The surface this nanobody covered was a patch of loops, strands and a neighbouring helix on a bacterial protein annotated as twin-arginine translocation pathway signal. All structures and outcomes described here were computed, with each design judged at its predicted interface, and none was measured.

Target sequence: MAGMCFTSPLAVFASREPMQALTFFHTHTGEQLQINHVPGILSVANQAKINTFLRDFRTGAIHPIDSGLLDIISAVKTRTHNDGIIEVISGYRSAETNQLLQGNSTGVAKKSLHMKGQAIDIRIRNLSTCNLRDVAANLRSGGVGYYAKSDFVHLDTGRSRTW

Starting nanobody: QVQLQESGGGLVQPGGSLRLSCAASGFTFSNYDMRWYRQAPGEEREFVAFIFVPRDTTNYADSVKGRFTISRDNGKNTLYLQMNSLKPEDTAVYFCVAFLNDYDSSWGQGTQVTVSS

Residues are numbered sequentially along each chain, not by an antibody scheme. Every round edited the nanobody, starting from the best design so far and being compared with it. Edits were discarded unless noted as kept.

The first round changed Tyr32 to Asn and Arg35 to Gln in CDR1. The tyrosine had rested on target Asn104, and the arginine had hydrogen-bonded to target His28. The pair was predicted to weaken binding greatly. No reliable bound structure emerged, leaving the cause unclear.

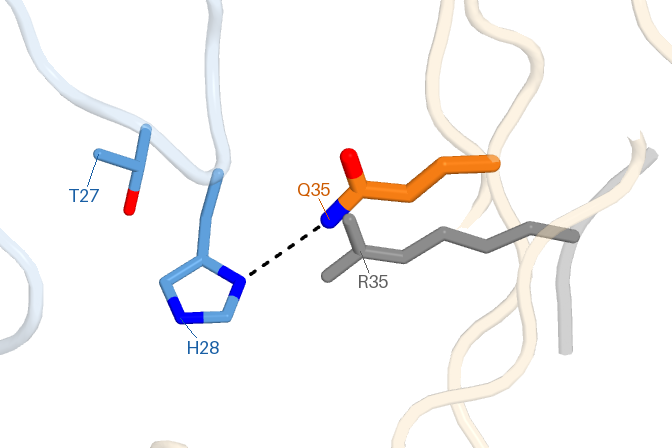
Arg35 to Gln near target Thr27 and His28, with the old side chain gray, the new one orange and target residues blue. Throughout, dashed lines are the polar contacts of just the one model drawn; the text goes by what most predictions agree on, which may be fewer bonds.

Round two changed Thr57 to Tyr in CDR2 and Asp102 to Leu in CDR3. The threonine had hydrogen-bonded to the backbone of target Arg58, while the aspartate formed salt bridges with target Arg58 and Arg93. The result was expected to be a much weaker binder. Its placement was uncertain, but leucine cannot balance those positive charges.

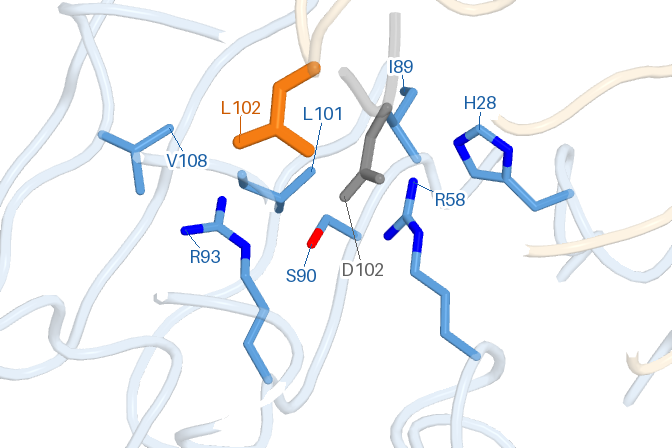
Asp102 to Leu near target Arg58, Ser90 and Arg93.

Round three changed Phe52 to Ala in CDR2 and Leu100 to Glu in CDR3. The ring had lain against target His28, Phe57 and Arg58, while the leucine only grazed target Asn104. These edits were predicted to boost binding and were kept. Ala52 still touched target Arg58, and Glu100 met target Asn104 with packing and a backbone hydrogen bond, perhaps suiting that polar neighbour better.

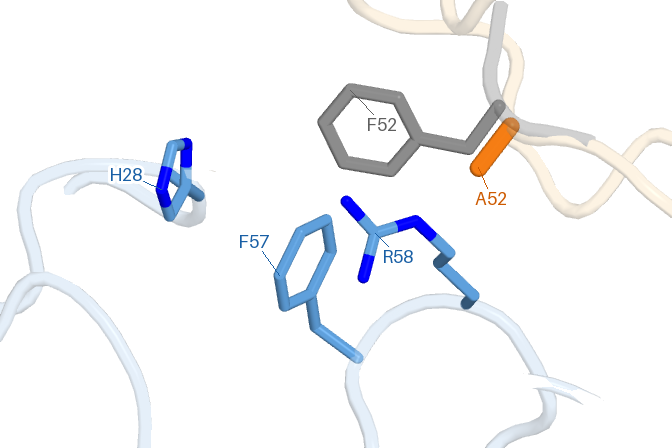
Phe52 to Ala beside target His28, Phe57 and Arg58.

Next came Phe50 to Ala in CDR2 and Phe99 to Trp in CDR3. Both rings had contacted target His28, with Phe50 also reaching target Thr29 and Phe57. This design was expected to be a stronger binder and became the best design so far. Trp99 stayed on the histidine, which Ala50 hardly reached. Ala52 gained target Phe57 and Asn59 gained target Thr29, so removing bulk may have let CDR2 settle closer.

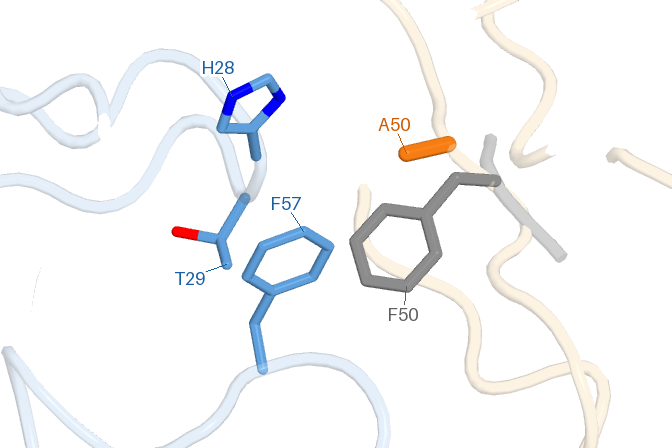
Phe50 to Ala beside target His28, Thr29 and Phe57.

Round five changed Arg35, a partner of target His28, to Tyr, and Tyr103 in CDR3 to Lys. Tyr103 had covered target Ile89 and Phe152 and hydrogen-bonded to target Arg93 and Asp121. The edits were predicted to diminish binding. Tyr35 preserved the histidine contacts, but Lys103 retained only target Phe152, making the lost ring and hydroxyl the likelier cost.

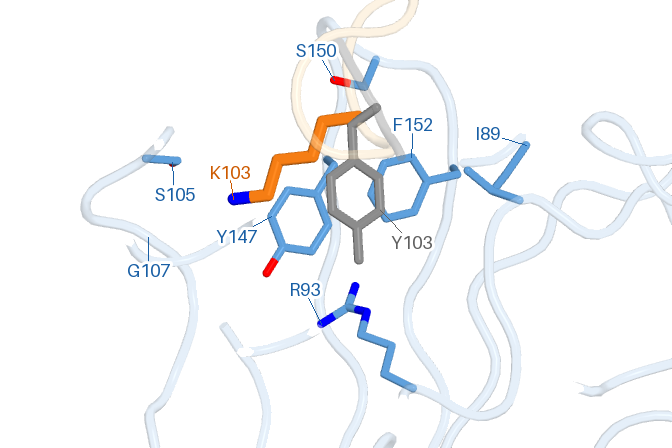
Tyr103 to Lys near target Ile89, Arg93 and Phe152.

Round six changed Asp102 to Arg and Tyr103 to His, neighbours that had both engaged target Ser90 and Arg93. A far weaker binder was expected. Arg102 formed a salt bridge with target Asp121 but sat near target Arg93, where like charges probably repelled. His103 made only glancing contact.

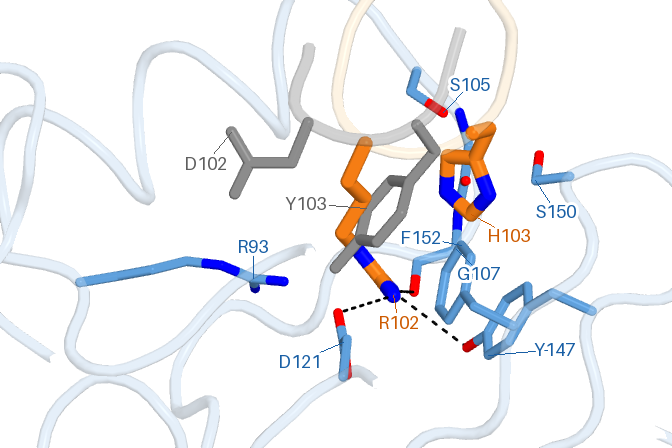
Asp102 to Arg and Tyr103 to His near target Arg93, Asp121 and Phe152.

In round seven, CDR2 received Thr57 to Val and Asn59 to Asp. The threonine had bonded to the backbone of target Arg58, and the asparagine had touched target Thr29. Together they were predicted to diminish binding sharply. The complex could not be modelled with confidence, though valine lacks threonine's hydrogen-bonding hydroxyl, which may have mattered.

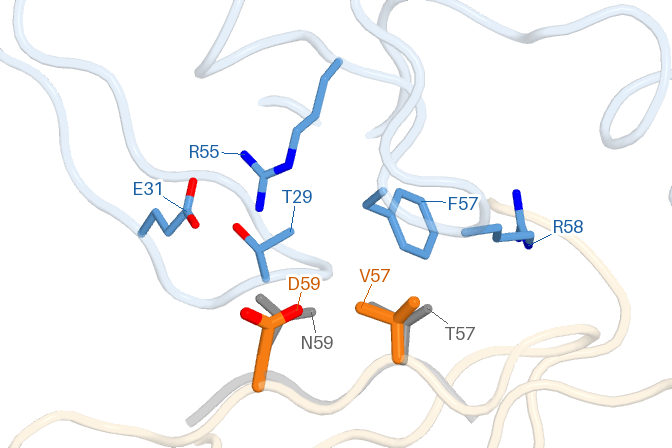
Thr57 to Val and Asn59 to Asp near target Thr29, Glu31 and Arg58.

Round eight changed Ala52, which touched target Phe57 and Arg58, to Phe, and Trp99, on target His28, to Phe. Predicted binding was essentially unchanged. Each phenylalanine kept its predecessor's partners, suggesting that both positions tolerated a change of size in this setting.

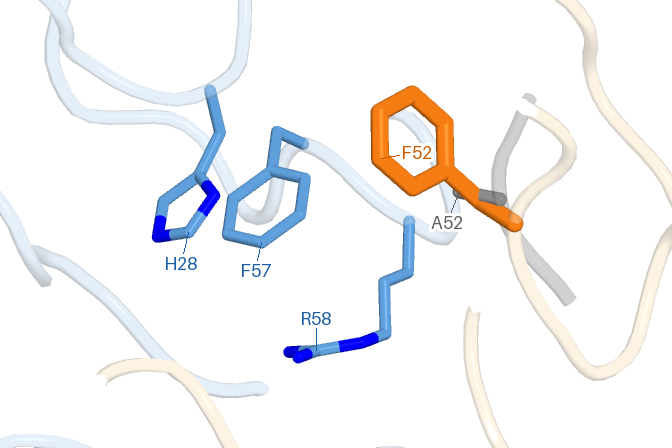
Ala52 to Phe beside target His28, Phe57 and Arg58.

Round nine paired Ala52 to Phe, again beside target Phe57 and Arg58, with Glu100 to Leu. The glutamate had a backbone hydrogen bond to target Asn104. This combination was predicted to weaken binding. Phe52 added target His28 and Leu100 kept the bond, so the contacts offered no explanation. Since Phe52 had just been tolerated, suspicion fell on losing the glutamate.

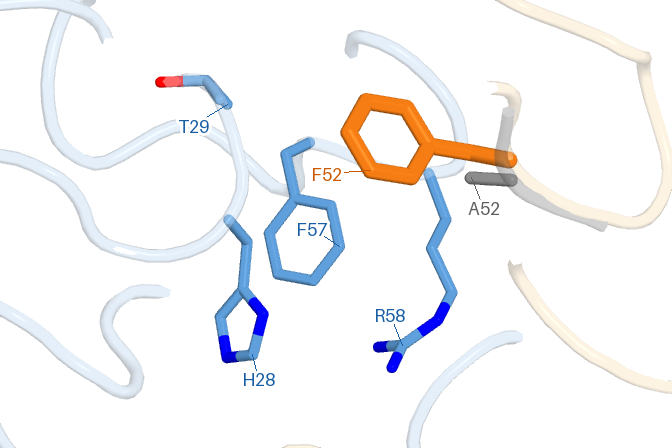
Ala52 to Phe near target His28, Thr29, Phe57 and Arg58.

Round ten changed Asp102 to Tyr and Tyr103 to Phe, replacing the partner of target Arg58 and Arg93 and the residue bonded to target Arg93 and Asp121. The design was expected to be a much weaker binder. Tyr102 packed widely and hydrogen-bonded to target Ser90, Arg93 and Asp121, while Phe103 lay on target Ser150 and Phe152. The new contacts apparently could not replace the salt bridges and the original tyrosine's fit.

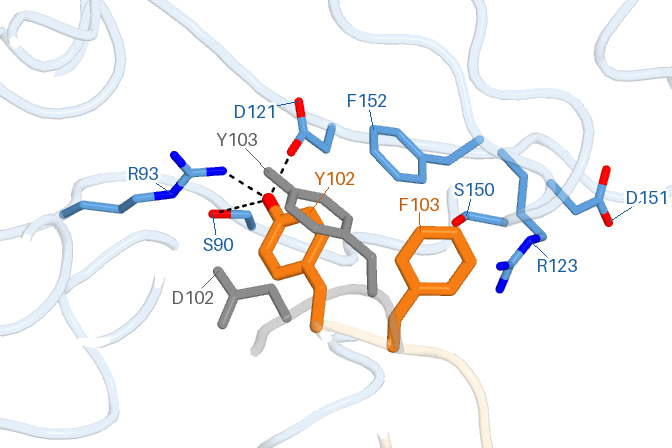
Asp102 to Tyr and Tyr103 to Phe near target Ser90, Arg93, Asp121 and Phe152.

Round eleven changed Val53 to Tyr and Pro54 to Phe in CDR2. Both had brushed target Leu100, the valine also skimming target Arg58 and the proline target Glu96. The edits were predicted to diminish binding. Tyr53 packed against target Leu100 and Phe54 against target Thr59 and Glu96, but Ala52 lost target Phe57. Added bulk or the missing proline may have disturbed the loop.

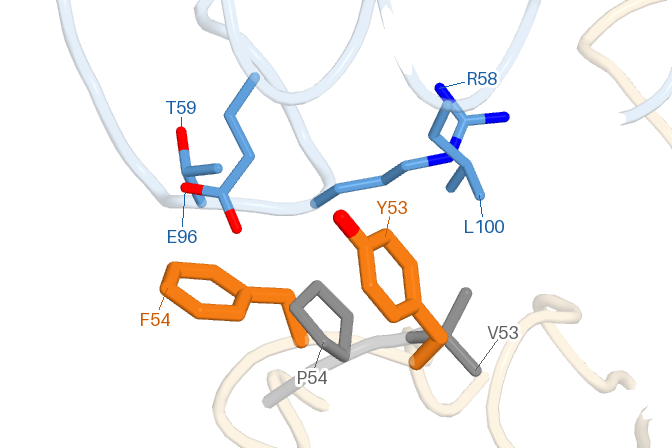
Val53 to Tyr and Pro54 to Phe near target Thr59, Glu96 and Leu100.

Round twelve changed Arg55 to Tyr in CDR2 and Asp102 to Phe. The arginine had engaged target Thr59 and formed a salt bridge with target Glu96, while the aspartate paired with target Arg58 and Arg93. A weaker binder was expected. Tyr55 hydrogen-bonded to target Glu96, and Phe102 lay against target Arg58, Leu100 and Leu101. Hydrophobic contact again seemed a poor substitute for the aspartate's charge.

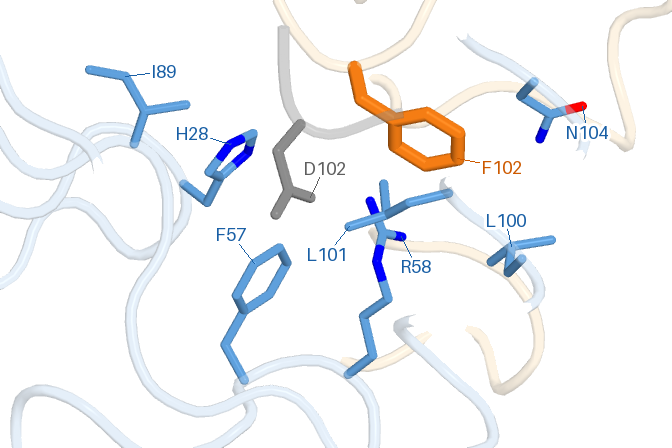
Asp102 to Phe near target Arg58, Leu100 and Leu101.

Round thirteen changed Arg55, the partner of target Thr59 and Glu96, to Gly, and Trp99, on target His28, to Phe. This was predicted to weaken binding. Phe99 stayed on the histidine, but Gly55 had no lasting contact. Phe99 had been tolerated earlier, so glycine, which can loosen a loop, was the likelier cause.

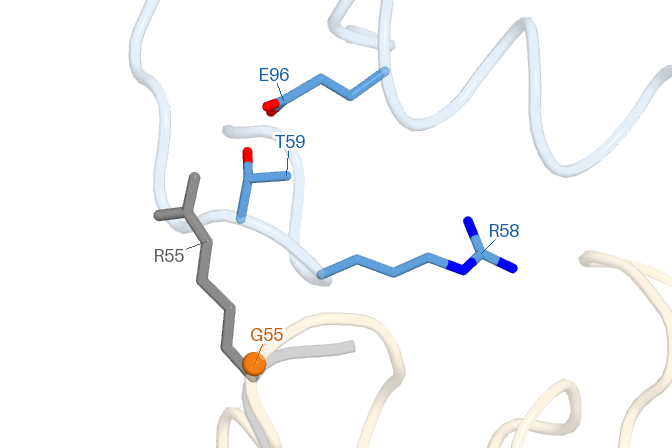
Arg55 to Gly near target Arg58, Thr59 and Glu96.

Round fourteen changed Asn59, on target Thr29, to Tyr, and Tyr103, which spanned target Ile89, Arg93, Asp121 and Phe152, to Asp. The pair was predicted to diminish binding. Tyr59 gained packing and a hydrogen bond at target Phe57. Asp103, however, placed a negative charge near target Asp121, and repulsion plus the missing ring probably outweighed that gain.

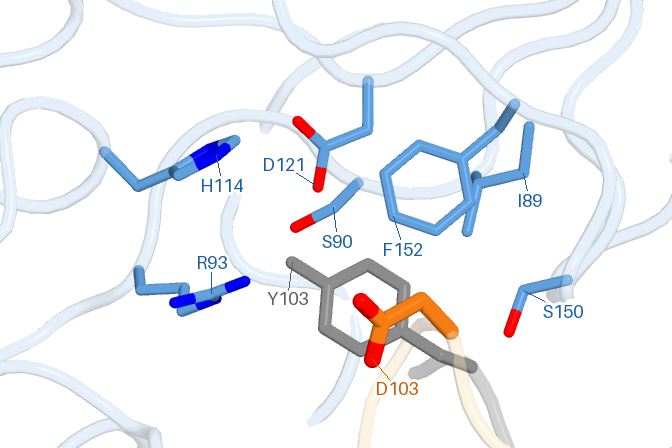
Tyr103 to Asp near target Ile89, Arg93, Asp121 and Phe152.

Round fifteen combined Glu100 to Asn with Tyr103 to Asp, replacing the residue bonded to target Asn104 and the ring beside target Asp121 and Phe152. The result was expected to be a far weaker binder. No dependable arrangement was found, although the same charge conflict may have contributed.

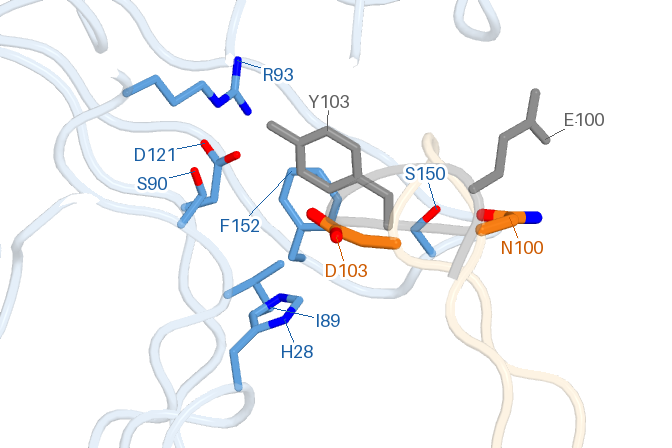
Glu100 to Asn and Tyr103 to Asp near target His28, Arg93 and Asp121.

Round sixteen changed Ala50 to Asn and Arg55 to Leu. The alanine had scarcely reached target His28, while the arginine engaged target Thr59 and Glu96. These edits were predicted to strengthen binding greatly and were kept. Asn50 hydrogen-bonded to the backbone of target His28, and Asp102 now packed against that histidine too. Leu55 only skimmed target Arg58 and Thr59, so the salt bridge to target Glu96 appeared dispensable. The new hydrogen bond was a plausible source of the gain, though neither edit was tested alone.

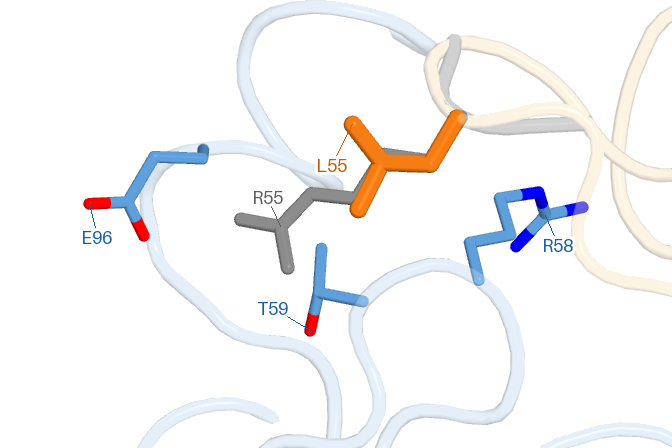
Arg55 to Leu near target Arg58, Thr59 and Glu96.

Round seventeen changed Asn50, bonded to target His28, to Phe, and Ala52, against target Phe57 and Arg58, to Phe. This was predicted to diminish binding severely. Phe50 hardly met the histidine, Phe52 kept only target Phe57, and framework Phe47 lost target Thr29 and Gly30. The rings probably crowded the site, besides removing a hydrogen bond.

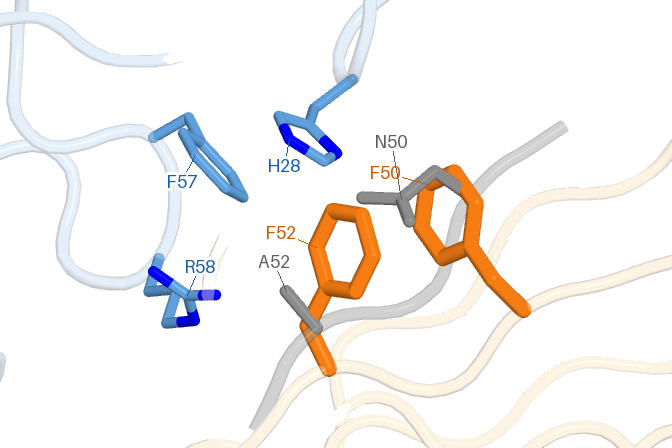
Asn50 to Phe and Ala52 to Phe beside target His28, Phe57 and Arg58.

Round eighteen changed Asn50 to Phe and Thr57 to Asn, residues that had bonded to the backbones of target His28 and Arg58, respectively. A much weaker binder was expected. Asn57 hydrogen-bonded to the backbones of target Arg58 and Thr59, and Phe50 covered target His28, Thr29 and Phe57. Yet Ala52 and Asn59 lost the contacts gained in round four, again suggesting that a ring at position 50 held CDR2 away.

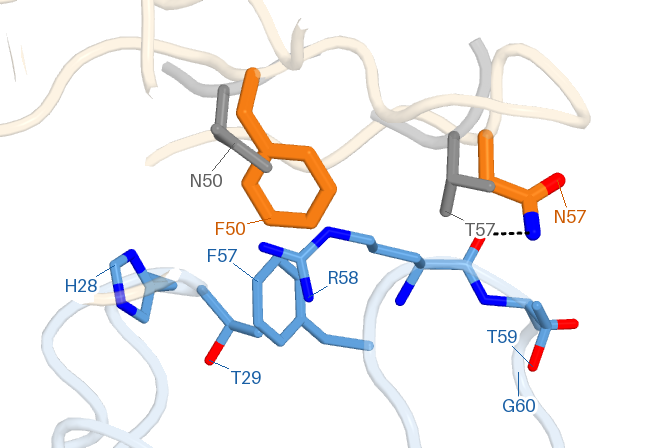
Asn50 to Phe and Thr57 to Asn near target His28, Phe57, Arg58 and Thr59.

The best design overall came from round sixteen and carried Asn50, Ala52, Leu55, Trp99 and Glu100. Its interface was modelled with confidence, and it was expected to be a far stronger binder than the starting nanobody.

Final nanobody: QVQLQESGGGLVQPGGSLRLSCAASGFTFSNYDMRWYRQAPGEEREFVANIAVPLDTTNYADSVKGRFTISRDNGKNTLYLQMNSLKPEDTAVYFCVAWENDYDSSWGQGTQVTVSS

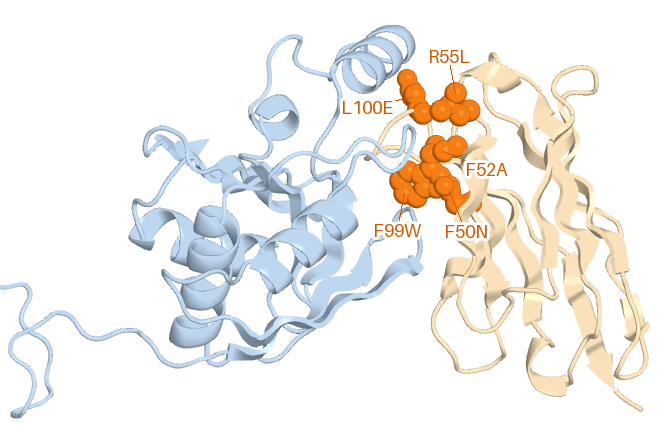
The whole final complex, with the target pale blue, the nanobody pale orange and side chains that differ from the start as orange spheres.

The predictions favored a binder anchored by two CDR3 residues: an acidic Asp102 pairing with target Arg58 and Arg93, and Tyr103, with its ring on target Ile89 and Phe152 and hydrogen bonds to target Arg93 and Asp121. Around target His28 they favored Arg35, an aromatic residue at 99 and a small, polar Asn50 able to bond to the backbone. They also supported Thr57 against the backbone of target Arg58 and glutamate over leucine at 100, beside target Asn104. Alanine sufficed at binder position 52, and position 55 needed no charge.

The predictions argued against a ring at binder position 50, added bulk at 53 and 54, glycine at 55, any tested replacement of Asp102 or Tyr103, and like charges beside target Arg93 or Asp121. Because edits always came in pairs, each of these preferences remained an inference.